This site on a YwqK family antitoxin from a Marinimicrobia bacterium poses a mixed chemical problem. Its strands present aromatic rings and lysines, while the neighboring loops are rich in asparagine, glutamine and glycine. A nanobody must cover greasy surface and satisfy polar groups at close quarters. All structures here are computed, and each gain, loss or tie in binding is likewise calculated rather than measured.

Target: MTVQKFVRENQYDGIIKVHYSDSQLKSMRKYSNGKKYGKHEGWWPNGNKRYTYYFKEDQSVGQHFQWHSNGQLFSLKNFKNGLESGEQKAWDQNGNLMYKYIYHDGRKYGIQGSVVCNGMNELAEQN

Starting nanobody: QVQLVESGGGLVQPGRSLRLSCAASGYNIDPFISAWYRQAPGKQRELVASINSNGRTNYADSVKGRFTISRDNGKNTVYLQMNSLKPEDTAVYYCNVGLNEYWGQGTQVTVSS

The two are predicted to dock like this:
Amino acid sequence: MTVQKFVRENQYDGIIKVHYSDSQLKSMRKYSNGKKYGKHEGWWPNGNKRYTYYFKEDQSVGQHFQWHSNGQLFSLKNFKNGLESGEQKAWDQNGNLMYKYIYHDGRKYGIQGSVVCNGMNELAEQN
Amino acid sequence: QVQLVESGGGLVQPGRSLRLSCAASGYNIDPFISAWYRQAPGKQRELVASINSNGRTNYADSVKGRFTISRDNGKNTVYLQMNSLKPEDTAVYYCNVGLNEYWGQGTQVTVSS
Repeated sequence: MTVQKFVRENQYDGIIKVHYSDSQLKSMRKYSNGKKYGKHEGWWPNGNKRYTYYFKEDQSVGQHFQWHSNGQLFSLKNFKNGLESGEQKAWDQNGNLMYKYIYHDGRKYGIQGSVVCNGMNELAEQN
Repeated sequence: QVQLVESGGGLVQPGRSLRLSCAASGYNIDPFISAWYRQAPGKQRELVASINSNGRTNYADSVKGRFTISRDNGKNTVYLQMNSLKPEDTAVYYCNVGLNEYWGQGTQVTVSS
């Protein structure tokens, strides 16, 4: 939200840390010349991991993870040059697969379950 | 495609140690909760130990102080070090990754004179 606007307008170089009100780390995000780069991490208030993302010049790359607050993996997404590529999966908080799909050349295949844009990854990037 | 293969079980005398291994293939276990469960004949399967992606561990009271769960993400393997074994530890031990997602076939541990 306001952090993303600040980073862009100032071509920020560095790490931005955000804390919950009790000084517990909420997120740690890296920027170079106002663009996301490297590992971005977030945590739940209980200290469990919430997300881990990787960026190169604002583009999503590699494997992106999101977790339920109980520590179970919520989503695993694969990115290449900013685009979903390969297998994408999501689980409920009991470890049951909710959906799976595969991107190949920008096309989606093998949809399992309902395809829901939950927005956890998108919400984290909107900050 | 995804396989969890347990090993390291066997017959041992009380007071001895065993180390169980669970090798995963077709899947990187790092982002998942990994766990060991056990089931004795005629009993319900019970959680023995778990480790999450932060490295945070939990243990059943009956094994706390004697058993240690660990993992080596470079080898994609979860371990259970079982020290000071007792006859009541006799069970089939199952590796689990992702809660309801993946299960191994089990390895027998028998503690008997």

Numbering runs sequentially along each chain, not by an antibody scheme. Changes are always in the nanobody and are made to the current lead, initially the starting design.

## Round 1

In CDR1, P31 packs against target F65 and L73 and makes a backbone hydrogen bond to W67. In CDR3, L99 rests on target Q72 and N94. What does P31->D/L99->Y do?

Prediction: The pair ranks far worse, with no reliable binding arrangement. A charge beside hydrophobic residues or a bulky ring at 99 could be responsible.

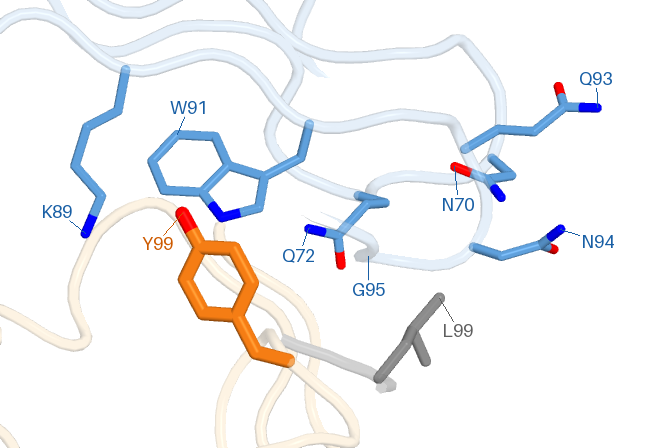
L99->Y overlaid on the earlier pose near target Q72 and N94, with the old side chain gray, the new one orange and target residues blue. Throughout, dashed lines are the polar contacts of just the one model drawn; the description keeps to bonds found in a majority of the models.

## Round 2

G98 in CDR3 only grazes target Q72, N94 and G95. How does G98->S fare?

Prediction: The change is computed to be favorable and gives the new lead. S98 hydrogen-bonds to target Q72, probably the source of the gain. Elsewhere, nanobody Y27 packs against target K89, while nanobody N54 settles against N48 and bonds to the K49 backbone.

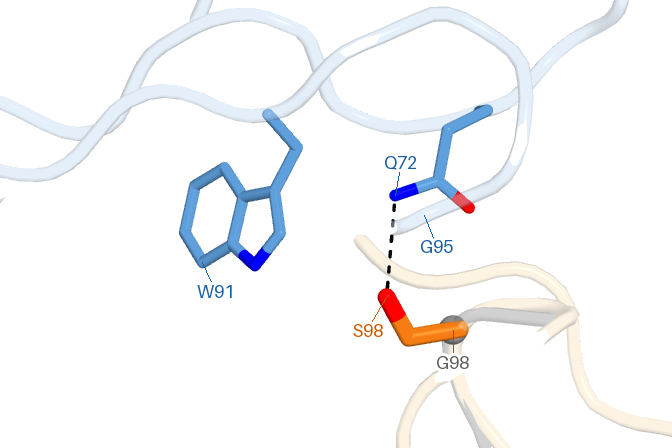
G98->S with target Q72, W91 and G95.

## Round 3

S53 in CDR2 lies against target W67, L99 against Q72 and N94, and CDR3's E101 both packs and hydrogen-bonds with W91. What follows from S53->N/L99->R/E101->D?

Prediction: Predicted affinity falls sharply, and the nanobody docks differently. N53 meets target Y12 and D13, R99 brushes E9, and D101 has no lasting partner. Disturbing several contacts together may undo the original fit.

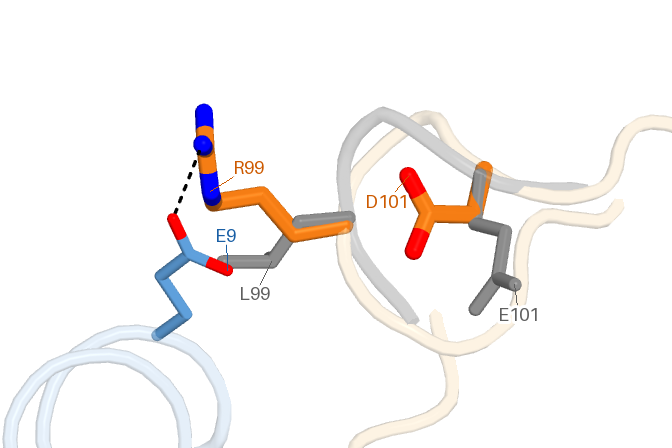
L99->R/E101->D near target E9, with the two binders superimposed.

## Round 4

R56 in CDR2 hydrogen-bonds to target N48 and the N46 backbone. What is the effect of R56->H?

Prediction: The change is predicted to be tolerated, ranking about level, and the lead stays. H56 only skims target G47 and N48, so arginine's bonds apparently contribute little net benefit.

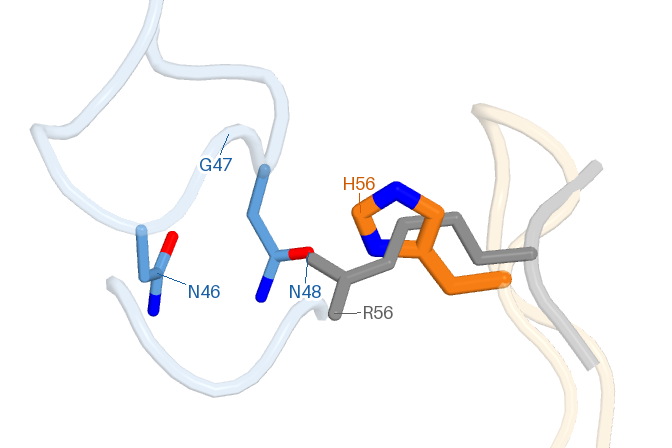
R56->H beside target N46, G47 and N48.

## Round 5

S53 touches target W67, and R56 bonds to N46 and N48. How does S53->E/R56->L compare?

Prediction: It is computed to be strongly unfavorable, and no credible complex emerges. Since round 4 spares the arginine at little cost, glutamate against an aromatic face is a suspect, though leucine may also suit the polar loop poorly.

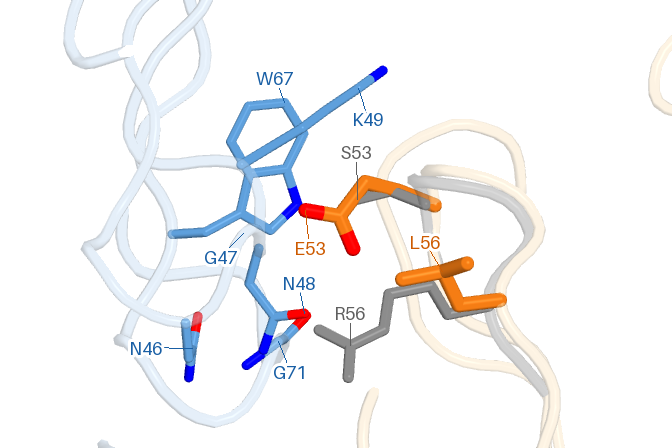
S53->E/R56->L overlaid on the earlier pose near target N48, K49 and W67.

## Round 6

The same residues face target W67 and the N46 to N48 loop. What about S53->V/R56->H?

Prediction: This variant is predicted to bind better and becomes the lead. V53 packs on both target W67 and K49, while H56 lies against G47 and bonds to N48. Nanobody Y27 and N54 lose their packing on K89 and N48, respectively. Histidine alone is neutral, so valine's nonpolar contact with the ring and the lysine chain probably supplies the gain.

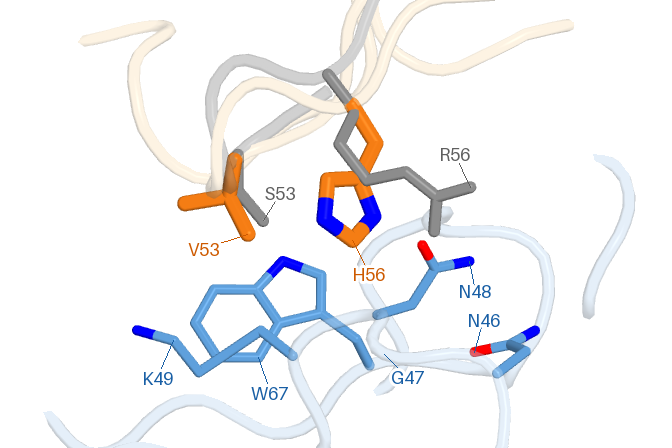
S53->V/R56->H with target G47, N48, K49 and W67.

## Round 7

Y27 in CDR1 now scarcely reaches target L76, E87 and K89. N100 in CDR3 packs on target N94 and hydrogen-bonds to its backbone, and E101 engages W91. Where does Y27->H/N100->Y/E101->M rank?

Prediction: It ranks far worse, without a dependable pose. Methionine cannot reproduce glutamate's hydrogen bond, and tyrosine may disrupt the pairing with target N94.

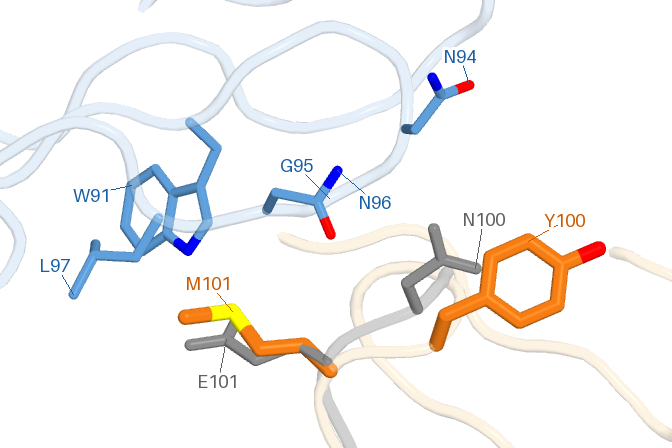
N100->Y/E101->M overlaid on the earlier pose near target W91 and N94.

## Round 8

N54 in CDR2 bonds to the backbone of target G47 and K49, and S98 bonds to Q72. What happens with N54->Q/S98->Y?

Prediction: The pair is predicted to be severely damaging, leaving the placement uncertain. Both side chains grow, which could push their polar groups past their partners.

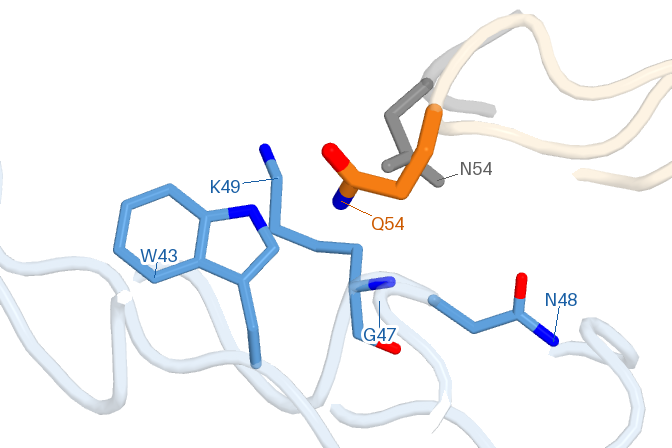
N54->Q overlaid on the earlier pose near target G47, N48 and K49.

## Round 9

V53 contacts target K49 and W67, N100 pairs with N94, and E101 meets W91. How does V53->L/N100->Y/E101->S perform?

Prediction: Predicted affinity drops steeply, and no convincing pose is found. As in round 7, N100 and E101 are replaced together, which suggests that they matter without clearing leucine at 53.

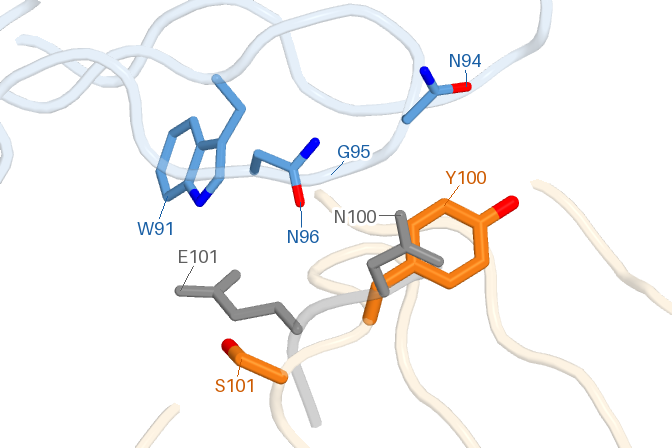
N100->Y/E101->S overlaid on the earlier pose near target W91, N94 and N96.

## Round 10

Y27 has only glancing contacts, whereas P31 sits on target F65 and L73, and L99 on Q72 and N94. What does Y27->E/P31->T/L99->Y bring?

Prediction: This design is predicted to bind much worse and has no trustworthy pose. It echoes round 1, again confounding the loss of proline with tyrosine at 99.

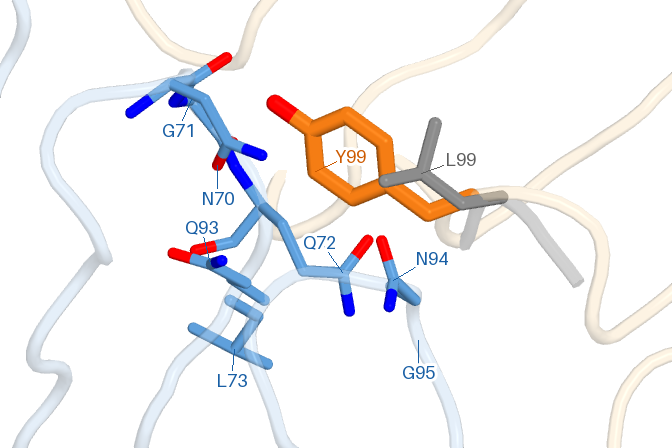
L99->Y overlaid on the earlier pose near target Q72, L73 and N94.

## Round 11

V53 packs against target K49 and W67, and S98's hydroxyl reaches Q72. What comes of V53->T/S98->T?

Prediction: The result is computed to be highly unfavorable, with no secure docking. Threonine trades a methyl for a hydroxyl at 53 and adds a methyl at 98. Lost nonpolar contact or crowding is plausible, but neither clearly explains so large an effect.

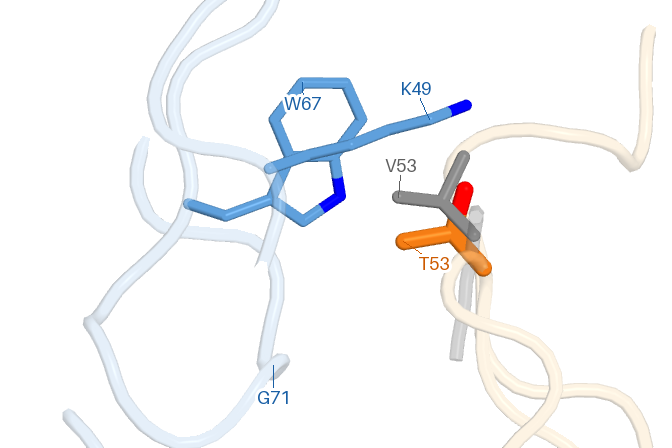
V53->T with target K49, W67 and G71.

## Round 12

H56 contacts target G47 and N48, L99 covers Q72 and N94, and CDR3's Y102 grazes K89. How does H56->E/L99->M/Y102->R rank?

Prediction: It ranks far below the current lead. E56 keeps a bond to target N48, but M99 merely brushes G95 and R102 finds no stable partner. Nanobody N54 gains packing on target N48 but loses its G47 bond, N52 loses its N48 bond, and V53 leaves K49. The loosening of both CDR2 and CDR3 probably accounts for the decline.

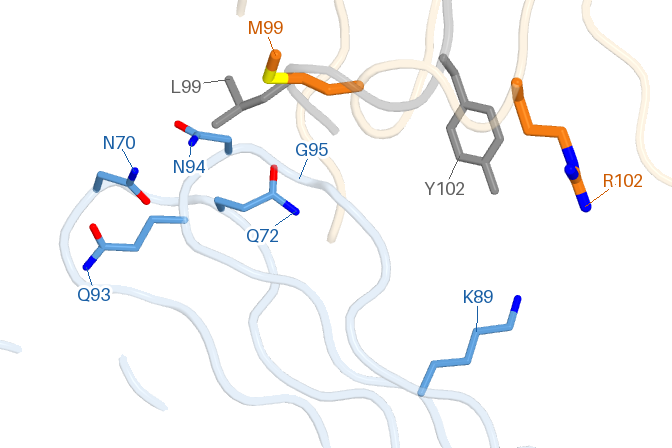
L99->M/Y102->R near target Q72, K89, N94 and G95.

## Round 13

D30 in CDR1 has no steady target contact, S98 bonds to target Q72, and L99 packs on Q72 and N94. What is expected of D30->R/S98->G/L99->Y?

Prediction: Predicted affinity falls a long way, and the pose is unresolved. Glycine undoes the gain of round 2, and tyrosine at 99 again accompanies a large loss, though it is never tested alone.

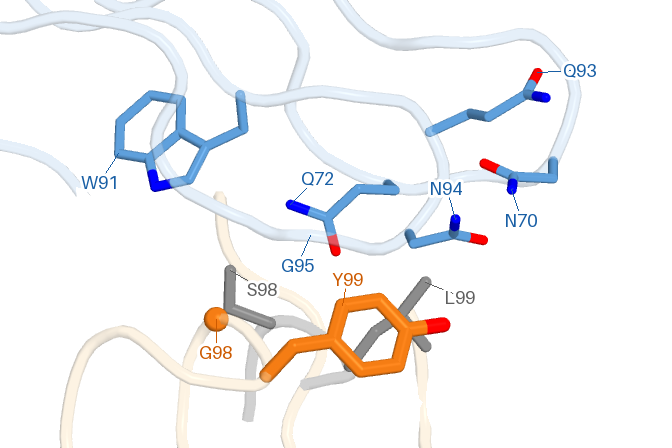
S98->G/L99->Y with target Q72, W91 and N94.

## Round 14

S34 in CDR1 makes no lasting target contact, N52 in CDR2 bonds to target N48, and L99 lies on Q72 and N94. What does S34->L/N52->V/L99->I do?

Prediction: The combination is predicted to be advantageous and takes the lead. V52 gives up the hydrogen bond and packs on target G71, I99 keeps leucine's partners, and L34 stays off the interface. Closer nonpolar fit or firmer loops may help, but no single change can be credited.

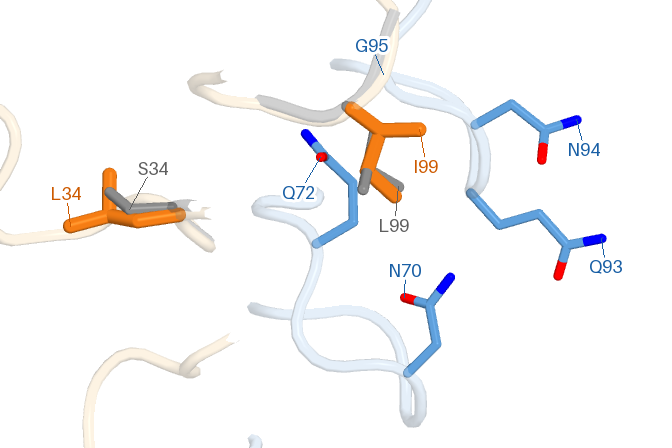
S34->L/L99->I with target Q72, N94 and G95.

## Round 15

I99 packs against target Q72 and N94. How does I99->T fare?

Prediction: This single change ranks far worse and yields no reliable complex. Threonine keeps the branching but is smaller and more polar, so the position seems to need hydrocarbon surface despite its polar neighbors.

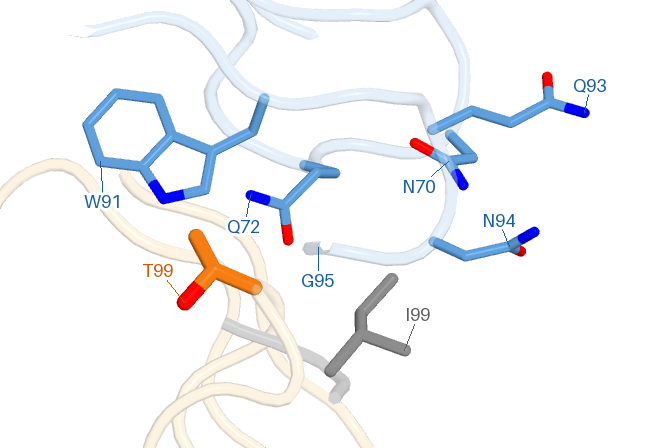
I99->T overlaid on the earlier pose near target Q72 and N94.

## Round 16

P31 touches target F65, W67 and L73, its neighbor F32 packs on L73 and W91, and H56 meets G47 and N48. What follows from P31->Y/F32->Y/H56->G?

Prediction: The set is predicted to be heavily damaging, with no well-defined pose. Added bulk and hydroxyls may crowd the hydrophobic patch, while glycine removes histidine's contacts.

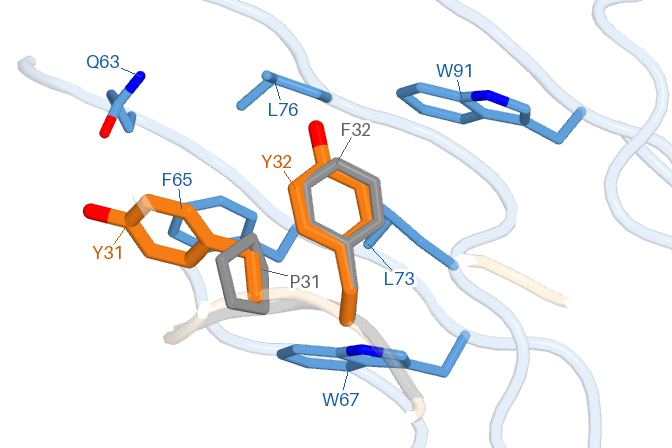
P31->Y/F32->Y overlaid on the earlier pose near target F65, L73 and W91.

## Round 17

P31 rests on target F65 and L73, and H56 bonds to N48. What about P31->N/H56->R?

Prediction: The variant is predicted to bind far worse, and its placement is doubtful. Arginine and histidine rank alike in round 4, so the likelier cause is the loss of proline's rigid, nonpolar ring.

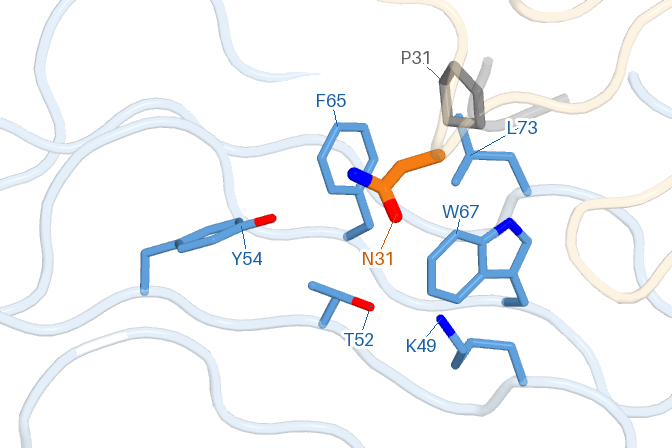
P31->N with target F65, W67 and L73.

## Round 18

V53 packs on target K49 and W67, I99 on Q72 and N94, and E101 on W91. Where does V53->N/I99->P/E101->D land?

Prediction: It is computed to be very unfavorable, with no credible pose. Asparagine adds polarity, proline may distort CDR3, and aspartate may fall short of target W91. Their effects cannot be separated.

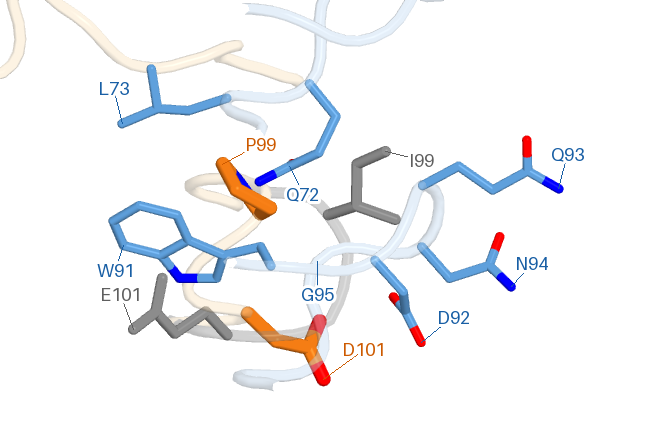
I99->P/E101->D overlaid on the earlier pose near target Q72, W91 and N94.

## What the target wants

The best design is the lead from round 14, carrying S34->L/N52->V/S53->V/R56->H/G98->S/L99->I. It ranks far better than the start, and its interface is predicted with confidence.

Final nanobody: QVQLVESGGGLVQPGRSLRLSCAASGYNIDPFILAWYRQAPGKQRELVASIVVNGHTNYADSVKGRFTISRDNGKNTVYLQMNSLKPEDTAVYYCNVSINEYWGQGTQVTVSS

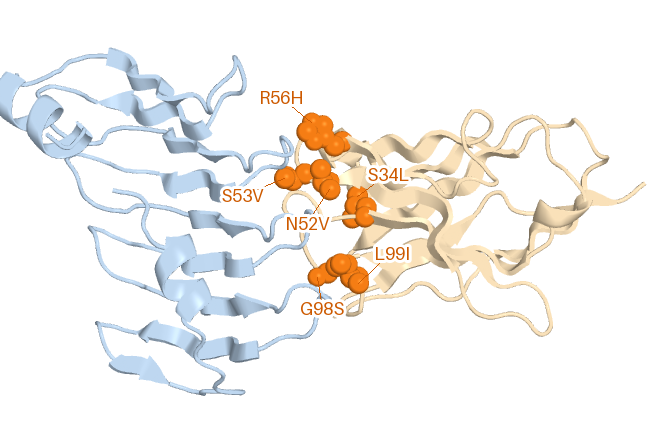
The final complex, with the target pale blue, the nanobody pale orange and side chains that differ from the start as orange spheres.

The predictions favor nonpolar contact across all three loops. Nanobody P31 and F32 cover target F65, L73 and W91, while I33 lies on G71 and Q72, and V52 on G71. Valine suits position 53 against target K49 and W67, and isoleucine or leucine suits 99 against Q72 and N94.

The favored polar side chains have specific partners: nanobody S98 bonds to target Q72, N54 to the G47 and K49 backbone, N100 to N94 and N96, and E101 to W91. Position 56 accepts histidine or arginine beside target N48.

The clearest thing to avoid is a small polar residue such as threonine at 99. The predictions also discourage replacing P31, N100 or E101, enlarging 54 or 98, and putting charge or larger side chains at 53, although those warnings rest on combined changes.